The target was small ribosomal subunit protein bS16 from the PVC group.

Target sequence: MALKIRLRQQGRRNHVVYRLVLADVESPRDGKYIELLGWYDPHSSINYQLKSERIFYWLERGAQLSSKAEALVKQGAPGVYSALLSKQEARKLVVRKKRRAYRQRRSTQREEAAKDATK

Starting nanobody, numbered sequentially along the chain: QVQLQESGGGLVQAGGSLRLSCAASGITFKDYLMAWYRQTPGKQRERIAIIFGDVPPKYVDSVKGRFTISRDDAKNTMYLQMNSLIPEDTAVYYCNLVYPRFSGDEEFWGRGTQVTVSS

Structure prediction before any mutation:
Amino acid sequence: MALKIRLRQQGRRNHVVYRLVLADVESPRDGKYIELLGWYDPHSSINYQLKSERIFYWLERGAQLSSKAEALVKQGAPGVYSALLSKQEARKLVVRKKRRAYRQRRSTQREEAAKDATK
Amino acid sequence: QVQLQESGGGLVQAGGSLRLSCAASGITFKDYLMAWYRQTPGKQRERIAIIFGDVPPKYVDSVKGRFTISRDDAKNTMYLQMNSLIPEDTAVYYCNLVYPRFSGDEEFWGRGTQVTVSS
């Protein structure tokens, strides 16, 4: 089951309100969701409340984060967002190091094979 | 079903304090968006404080530092502690609860309680 954190629209006409929810990736936008993670009302001076610890919990467990939900998390839970970015950068560095090491091993193996073949 | 009952309003001198209560029946507060609003005659209701699960509360600037929203989950009661009251705080105060549902949110209002701050 793939999970996604996304905004779910509600409200009427000119008073659109959003819920930040955890849902199955394949669920319809207006379908069931698993957990309510926050609330956003762009028309209010006090316009969001986010469950930062619950958001972090699901992100650590591989939940996807939609681009609109990411923007809200960056604004409303900057500590969670910073932690997410730091983990992503660390993973990228590990992947680059593994790819570099693999290429170096293959290059060394080709050099050794070529060296053996001249004998 | 869900009923909200405000109490604790009244007449108070400027500089004084008052604690409003909002008792709920038919629901458990814990994970819902709850708010206090106030309304002066001829003006629209203004949301002045919100509490959402265990997320730290938020306030409009005009009451920040003076008003404290809290809840007692065992009593199903939300509170608004109002300190350093000024005549501009005179209004009818309403409690509000948004109950998230799978198919759409339900919104509930109390009847309101009058707060009058004399100079």
């Amino acid at each position: 089951m793939a999970l996604k954190i996304r905004l779910r629209q509600q409200g009427r006409r000119n008073h659109v309100v959003y819920r930040l929810v955890l849902a199955d990736v394949e669920s319809p936008r207006d379908g069931k969701y698993i957990e309510l993670l926050g609330w956003y009302d762009p028309h209010s001076s006090i316009n969001y409340q986010l469950k930062s610890e619950r958001i972090f919990y699901w992100l650590e467990r591989g939940a996807q984060l939609s681009s609109k939900a990411e923007a809200l998390v960056k604004q409303g839970a900057p500590g969670v967002y910073s932690a997410l970015l730091s983990k992503q950068e660390a993973r990228k560095l590990v992947v680059r190091k593994k790819r570099r090491a693999y290429r170096q091993r293959r290059s060394t193996q080709r050099e050794e094979a070529a060296k053996d073949a001249t004998k | 079903q869900v009923q909200l009952q405000e109490s604790g309003g009244g007449l108070v001198q400027a500089g004084g304090s008052l604690r409003l209560s909002c008792a709920a029946s038919g629901i458990t507060f814990k994970d819902y968006l709850m708010a206090w609003y106030r309304q002066t005659p001829g003006k629209q209701r203004e949301r002045i404080a919100i509490i959402f699960g265990d997320v730290p509360p938020k306030y409009v600037d005009s009451v920040k530092g003076r008003f404290t929203i809290s809840r007692d989950d065992a009593k199903n009661t939300m509170y608004l502690q109002m300190n350093s009251l000024i005549p501009e705080d005179t209004a009818v105060y309403y409690c509000n609860l948004v109950y998230p549902r799978f198919s759409g949110d339900e919104e509930f209002w109390g009847r309101g309680t009058q707060v009058t701050v004399s100079s």

All structures and outcomes here were computed predictions, not measurements.

## Variant 1

The nanobody received isoleucine in place of Leu33, arginine in place of Ile50, serine in place of Tyr59 and tryptophan in place of Phe102. The starting design had no reliable pose to show their contacts. Predicted affinity fell. The variant's placement was also uncertain, leaving the decline unexplained.

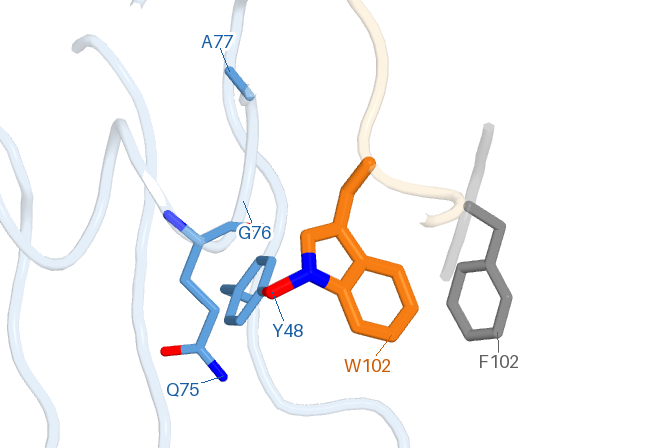
Tryptophan (orange) in place of Phe102 (gray, overlaid on the variant's pose), near target Tyr48 and Gln75 (blue). Dashes in these pictures mark polar contacts in a single prediction; the discussion ignores those that don't recur across predictions.

## Variant 2

The starting design next took tyrosine in place of Phe29, arginine in place of Leu33, phenylalanine in place of Pro100 and arginine in place of Ser103. This variant was predicted to bind better and became the current lead. A defined pose emerged, with Phe100 against target Arg19, Leu36 and Trp39, and Arg33 against that same tryptophan. Tyr29 and Arg103 made no lasting contact, so aromatic packing at position 100 was a plausible, though not isolated, cause.

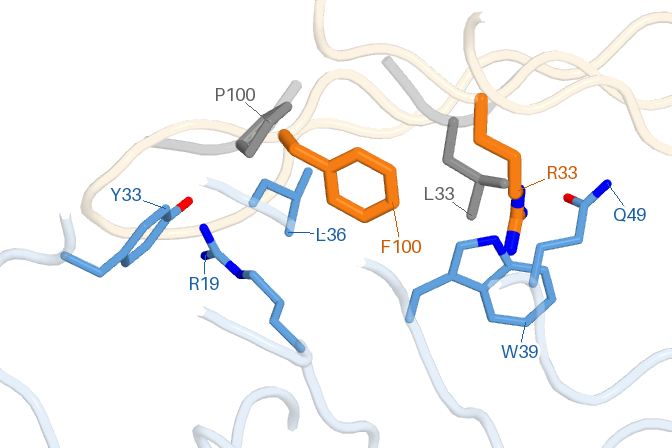
Phenylalanine in place of Pro100 and arginine in place of Leu33, near target Arg19, Leu36 and Trp39.

## Variant 3

Leucine went in place of Ile51, phenylalanine in place of Pro57, aspartate in place of Phe100 and leucine in place of Phe102. The first two positions had grazed target Gln49; Phe102 had rested on target Gly31 and Lys32. Predicted affinity fell sharply, and the pose became uncertain. A charge on Phe100's largely nonpolar patch may have been costly.

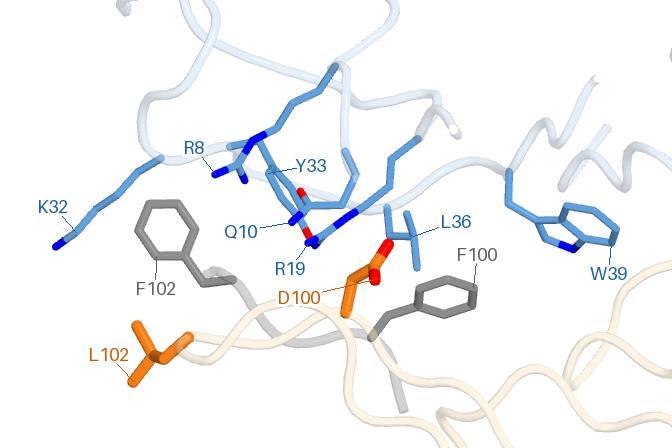
Aspartate in place of Phe100 and leucine in place of Phe102, overlaid near target Arg19, Lys32 and Trp39.

## Variant 4

The substitutions were methionine in place of Asp31, aspartate in place of Ile51, arginine in place of Lys58 and arginine in place of Gly104. Only Lys58 had made substantial contact, touching target Ile46 and Gln49 and hydrogen-bonding to the Tyr48 backbone. The set was computed to be strongly unfavorable. No dependable pose remained to show why.

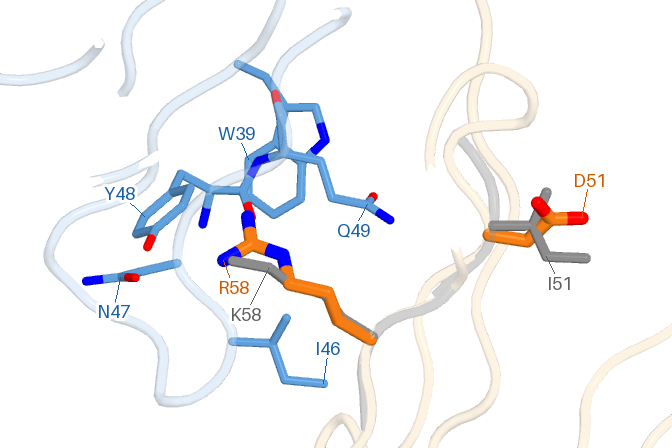
Arginine in place of Lys58 and aspartate in place of Ile51, overlaid near target Ile46, Tyr48 and Gln49.

## Variant 5

This variant had alanine in place of Phe52 and serine in place of Lys58. Phe52, in CDR2, had covered target Leu36, Gly38, Trp39, Gln49 and Lys51. The pair was expected to hurt greatly, and left the placement unresolved. The shorter side chains probably sacrificed both broad packing and the lysine's hydrogen bond.

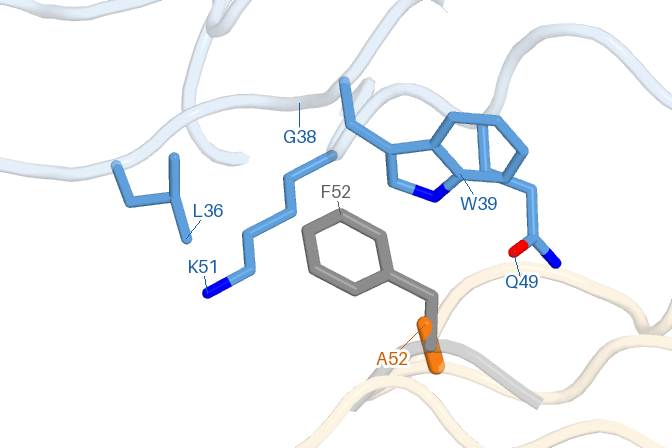
Alanine in place of Phe52, overlaid near target Gly38, Trp39 and Gln49.

## Variant 6

Valine went in place of Phe52, phenylalanine in place of Val55, aspartate in place of Tyr59 and threonine in place of Asp105. Val55 had touched target Gln49 and Lys51, and Asp105 had formed a salt bridge with target Arg19. The variant was predicted to bind much worse. It had no settled pose, perhaps because both the ring at 52 and the charge pair were gone.

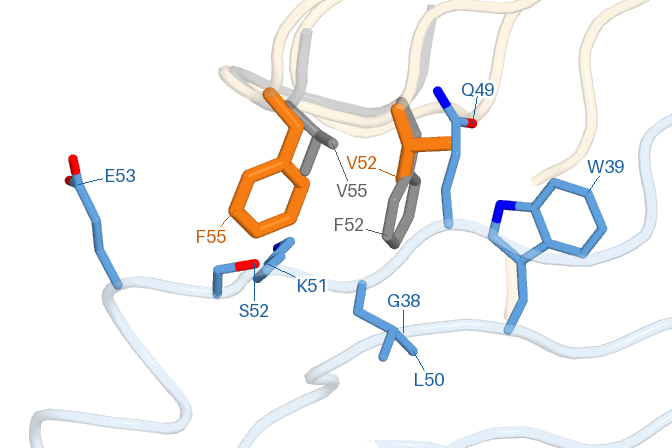
Valine in place of Phe52 and phenylalanine in place of Val55, overlaid near target Trp39, Gln49 and Lys51.

## Variant 7

The current lead took phenylalanine in place of Arg33, asparagine in place of Ile51, serine in place of Phe52 and tryptophan in place of Phe102. Arg33 and Phe52 had both leaned on target Trp39. Predicted affinity fell, and contacts could not be assigned. Small, polar serine was probably a poor replacement for the ring.

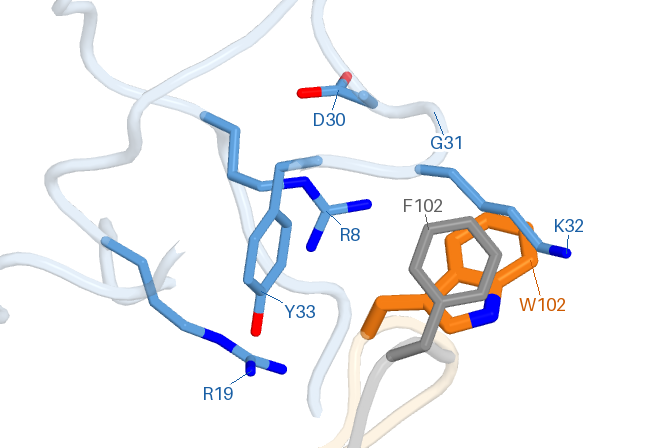
Tryptophan in place of Phe102, near target Arg8, Gly31 and Lys32.

## Variant 8

Leucine in place of Arg33 and tryptophan in place of Phe52 altered those same two neighbors of target Trp39. Predicted affinity rose sharply, making this the current lead. Both positions kept their partners. Lys58 shifted its packing from target Gln49 to Tyr48, Phe102 added packing against target Arg8, and the Gly104 backbone bonded to target Arg19. A larger ring beside a nonpolar neighbor may have fitted the strand surface better, though neither substitution was tested alone.

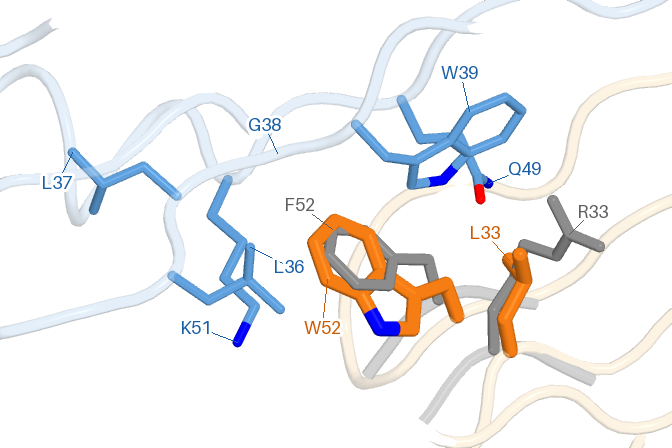
Tryptophan in place of Phe52 and leucine in place of Arg33, near target Leu36, Gly38 and Trp39.

## Variant 9

The substitutions were glycine in place of Val55, aspartate in place of Tyr99, proline in place of Arg101 and tyrosine in place of Phe102. Val55 had lain against target Gln49, Leu50 and Lys51. The combination was computed to be highly unfavorable. Positions 101 and 102 kept their backbone hydrogen bonds, but Gly55 only brushed target Gln49, suggesting that lost valine packing contributed.

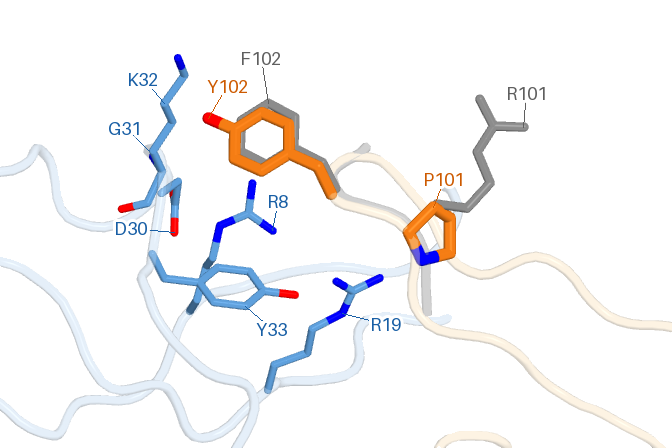
Tyrosine in place of Phe102 and proline in place of Arg101, near target Arg8, Arg19 and Lys32.

## Variant 10

CDR3 received arginine in place of Phe100, leucine in place of Phe102, tyrosine in place of Arg103 and tyrosine in place of Asp105. Phe100 and Asp105 had both engaged target Arg19. Predicted affinity fell steeply, with no trustworthy pose. Adding a positive charge while removing a negative one may have repelled that arginine.

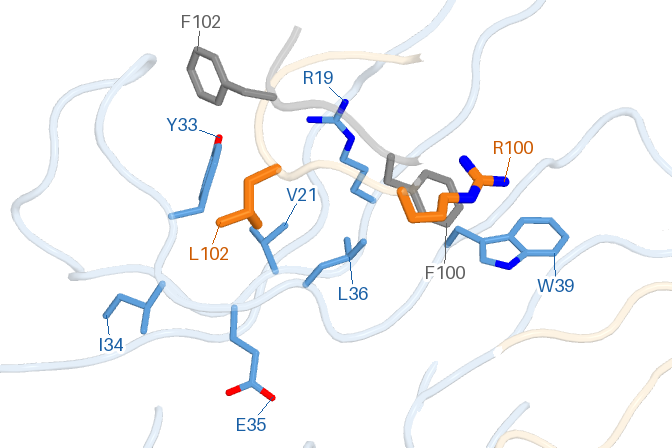
Leucine in place of Phe102 and arginine in place of Phe100, near target Arg19, Tyr33 and Leu36.

## Variant 11

Threonine went in place of Val55, tyrosine in place of Pro57, tryptophan in place of Gly104 and glutamine in place of Asp105. The last two positions had held target Arg19 through a backbone bond and a salt bridge. These substitutions were expected to hurt badly. The pose was indeterminate, but neutral glutamine could not have preserved the charge pair.

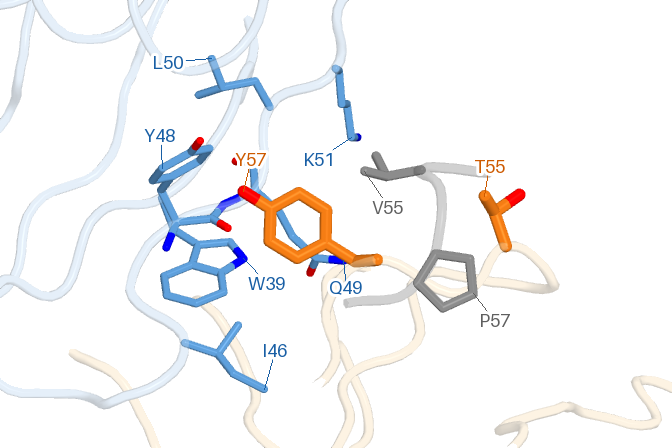
Tyrosine in place of Pro57 and threonine in place of Val55, overlaid near target Gln49, Leu50 and Lys51.

## Variant 12

This variant carried leucine in place of Tyr29, phenylalanine in place of Trp52, tyrosine in place of Phe102 and serine in place of Arg103. Trp52 had covered the patch around target Gly38, and Phe102 had touched target Arg8, Gly31 and Lys32. It was predicted to bind far worse. Phe52 kept the same partners and Tyr102 reached target Tyr33, while Gly104 lost its bond to target Arg19. These modest shifts did not explain so large a drop.

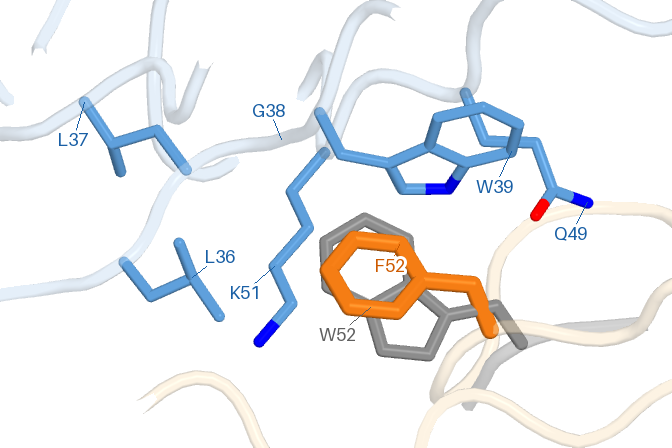
Phenylalanine in place of Trp52, near target Leu36, Gly38 and Trp39.

## Variant 13

Asparagine went in place of Tyr32, which had no stable target contact, and phenylalanine in place of Trp52, over target Gly38. Predicted affinity fell greatly, and no clear pose survived. The smaller ring may have suited Leu33 poorly, or Tyr32 may have supported the binder's loops.

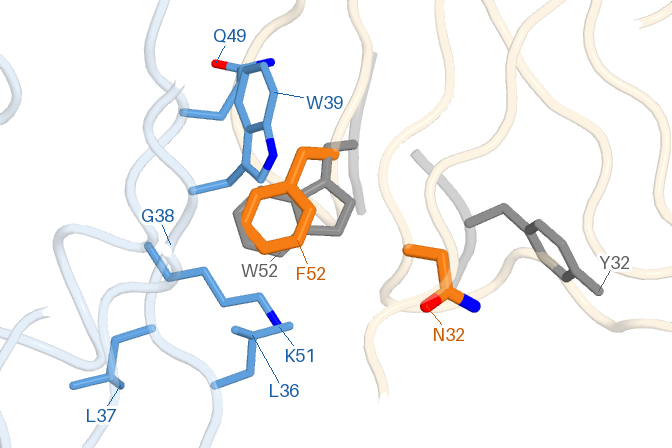
Phenylalanine in place of Trp52 and asparagine in place of Tyr32, with target Gly38 and Trp39.

## Variant 14

The current lead took glycine in place of Asp31, lysine in place of Arg101, leucine in place of Arg103 and glycine in place of Asp105. Asp105 and the Arg101 backbone had bonded to target Arg19. The result was computed to be very unfavorable. Lys101 retained the backbone bond, but the salt bridge vanished and Phe102 lost target Arg8, suggesting a loosened CDR3.

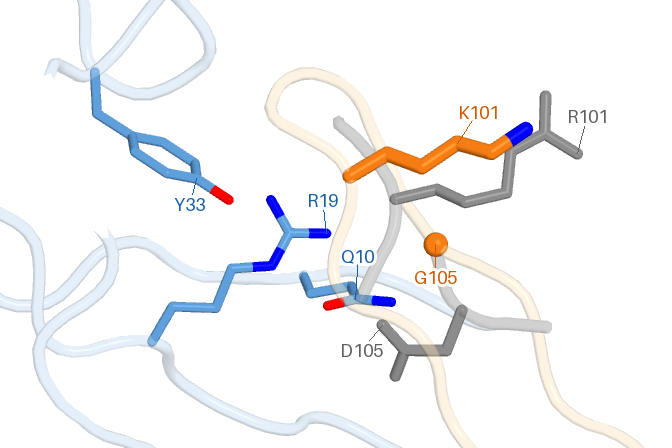
Lysine in place of Arg101 and glycine in place of Asp105, near target Gln10 and Arg19.

## Variant 15

Glycine went in place of Ile51, leucine in place of Lys58, isoleucine in place of Phe100 and histidine in place of Phe102. Lys58 had hydrogen-bonded to target Tyr48, and Phe100 had spanned target Arg19, Leu36 and Trp39. The variant was predicted to bind much worse and could not be placed reliably. Losing the lysine's amine and the ring at 100 may have weakened both loops' hold.

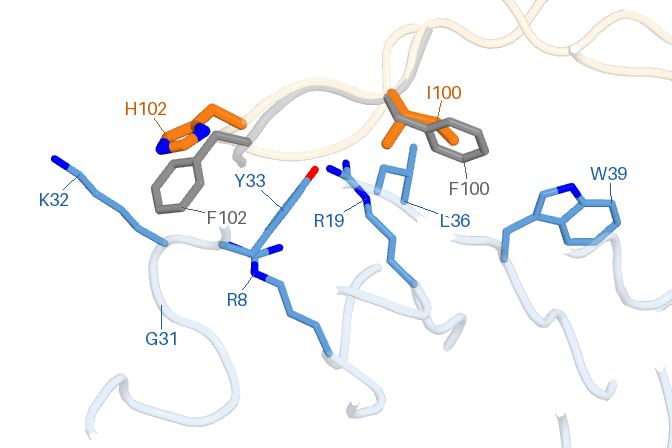
Histidine in place of Phe102 and isoleucine in place of Phe100, overlaid near target Arg8, Arg19 and Trp39.

## Variant 16

The substitutions were arginine in place of Leu33, phenylalanine in place of Trp52, proline in place of Phe102 and aspartate in place of Glu107. The first two positions had shared target Trp39, Phe102 had touched target Arg8, Gly31 and Lys32, and Glu107 had no regular partner. Predicted affinity rose, and all four were kept.

Pro102 gave up the ring's packing but retained the backbone bond to target Arg8. Asp31 gained contact with target Leu36, and the Ile50 backbone bonded to target Gln49. Proline may have stiffened CDR3 in a suitable shape. Because positions 33 and 52 now matched variant 2, the gain over that design came from Pro102, Asp107 or both.

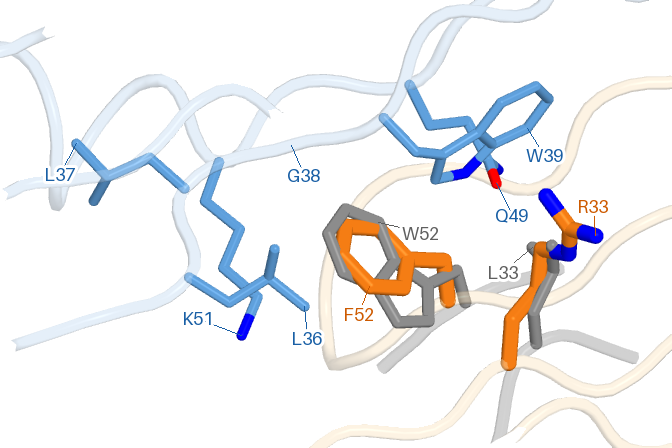
Phenylalanine in place of Trp52 and arginine in place of Leu33, near target Leu36, Trp39 and Gln49.

## What the predictions favored

Variant 16 was the best overall, predicted to bind far better than the start: QVQLQESGGGLVQAGGSLRLSCAASGITYKDYRMAWYRQTPGKQRERIAIIFGDVPPKYVDSVKGRFTISRDDAKNTMYLQMNSLIPEDTAVYYCNLVYFRPRGDEDFWGRGTQVTVSS

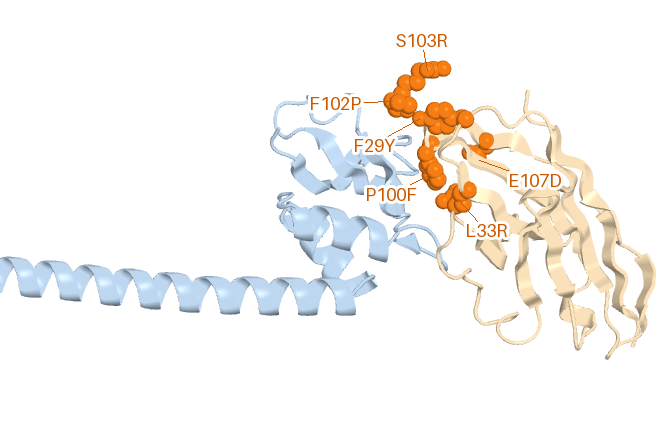
The final complex, with the target pale blue, the binder pale orange and side chains differing from the start as orange spheres.

The predictions favored aromatic rings at binder positions 52 and 100, covering the surface around target Leu36 and Trp39. Ring choice at 52 appeared to depend on context: the leads paired tryptophan with Leu33, or phenylalanine with Arg33.

Along target Ile46 to Lys51, the best design used nonpolar Ile50, Val55 and Val60 for packing and Lys58 for hydrogen bonding, while framework Arg47 paired with target Asp41. In CDR3, acidic Asp105 met target Arg19, and the backbone of positions 100 to 102 bonded to target Arg8, Arg19 and Tyr33, with no ring needed at 102.

The predictions disfavored variants that removed the ring at 52 or 100, neutralized Asp105, or replaced Val55 or Lys58, although each of these substitutions was only tried alongside others.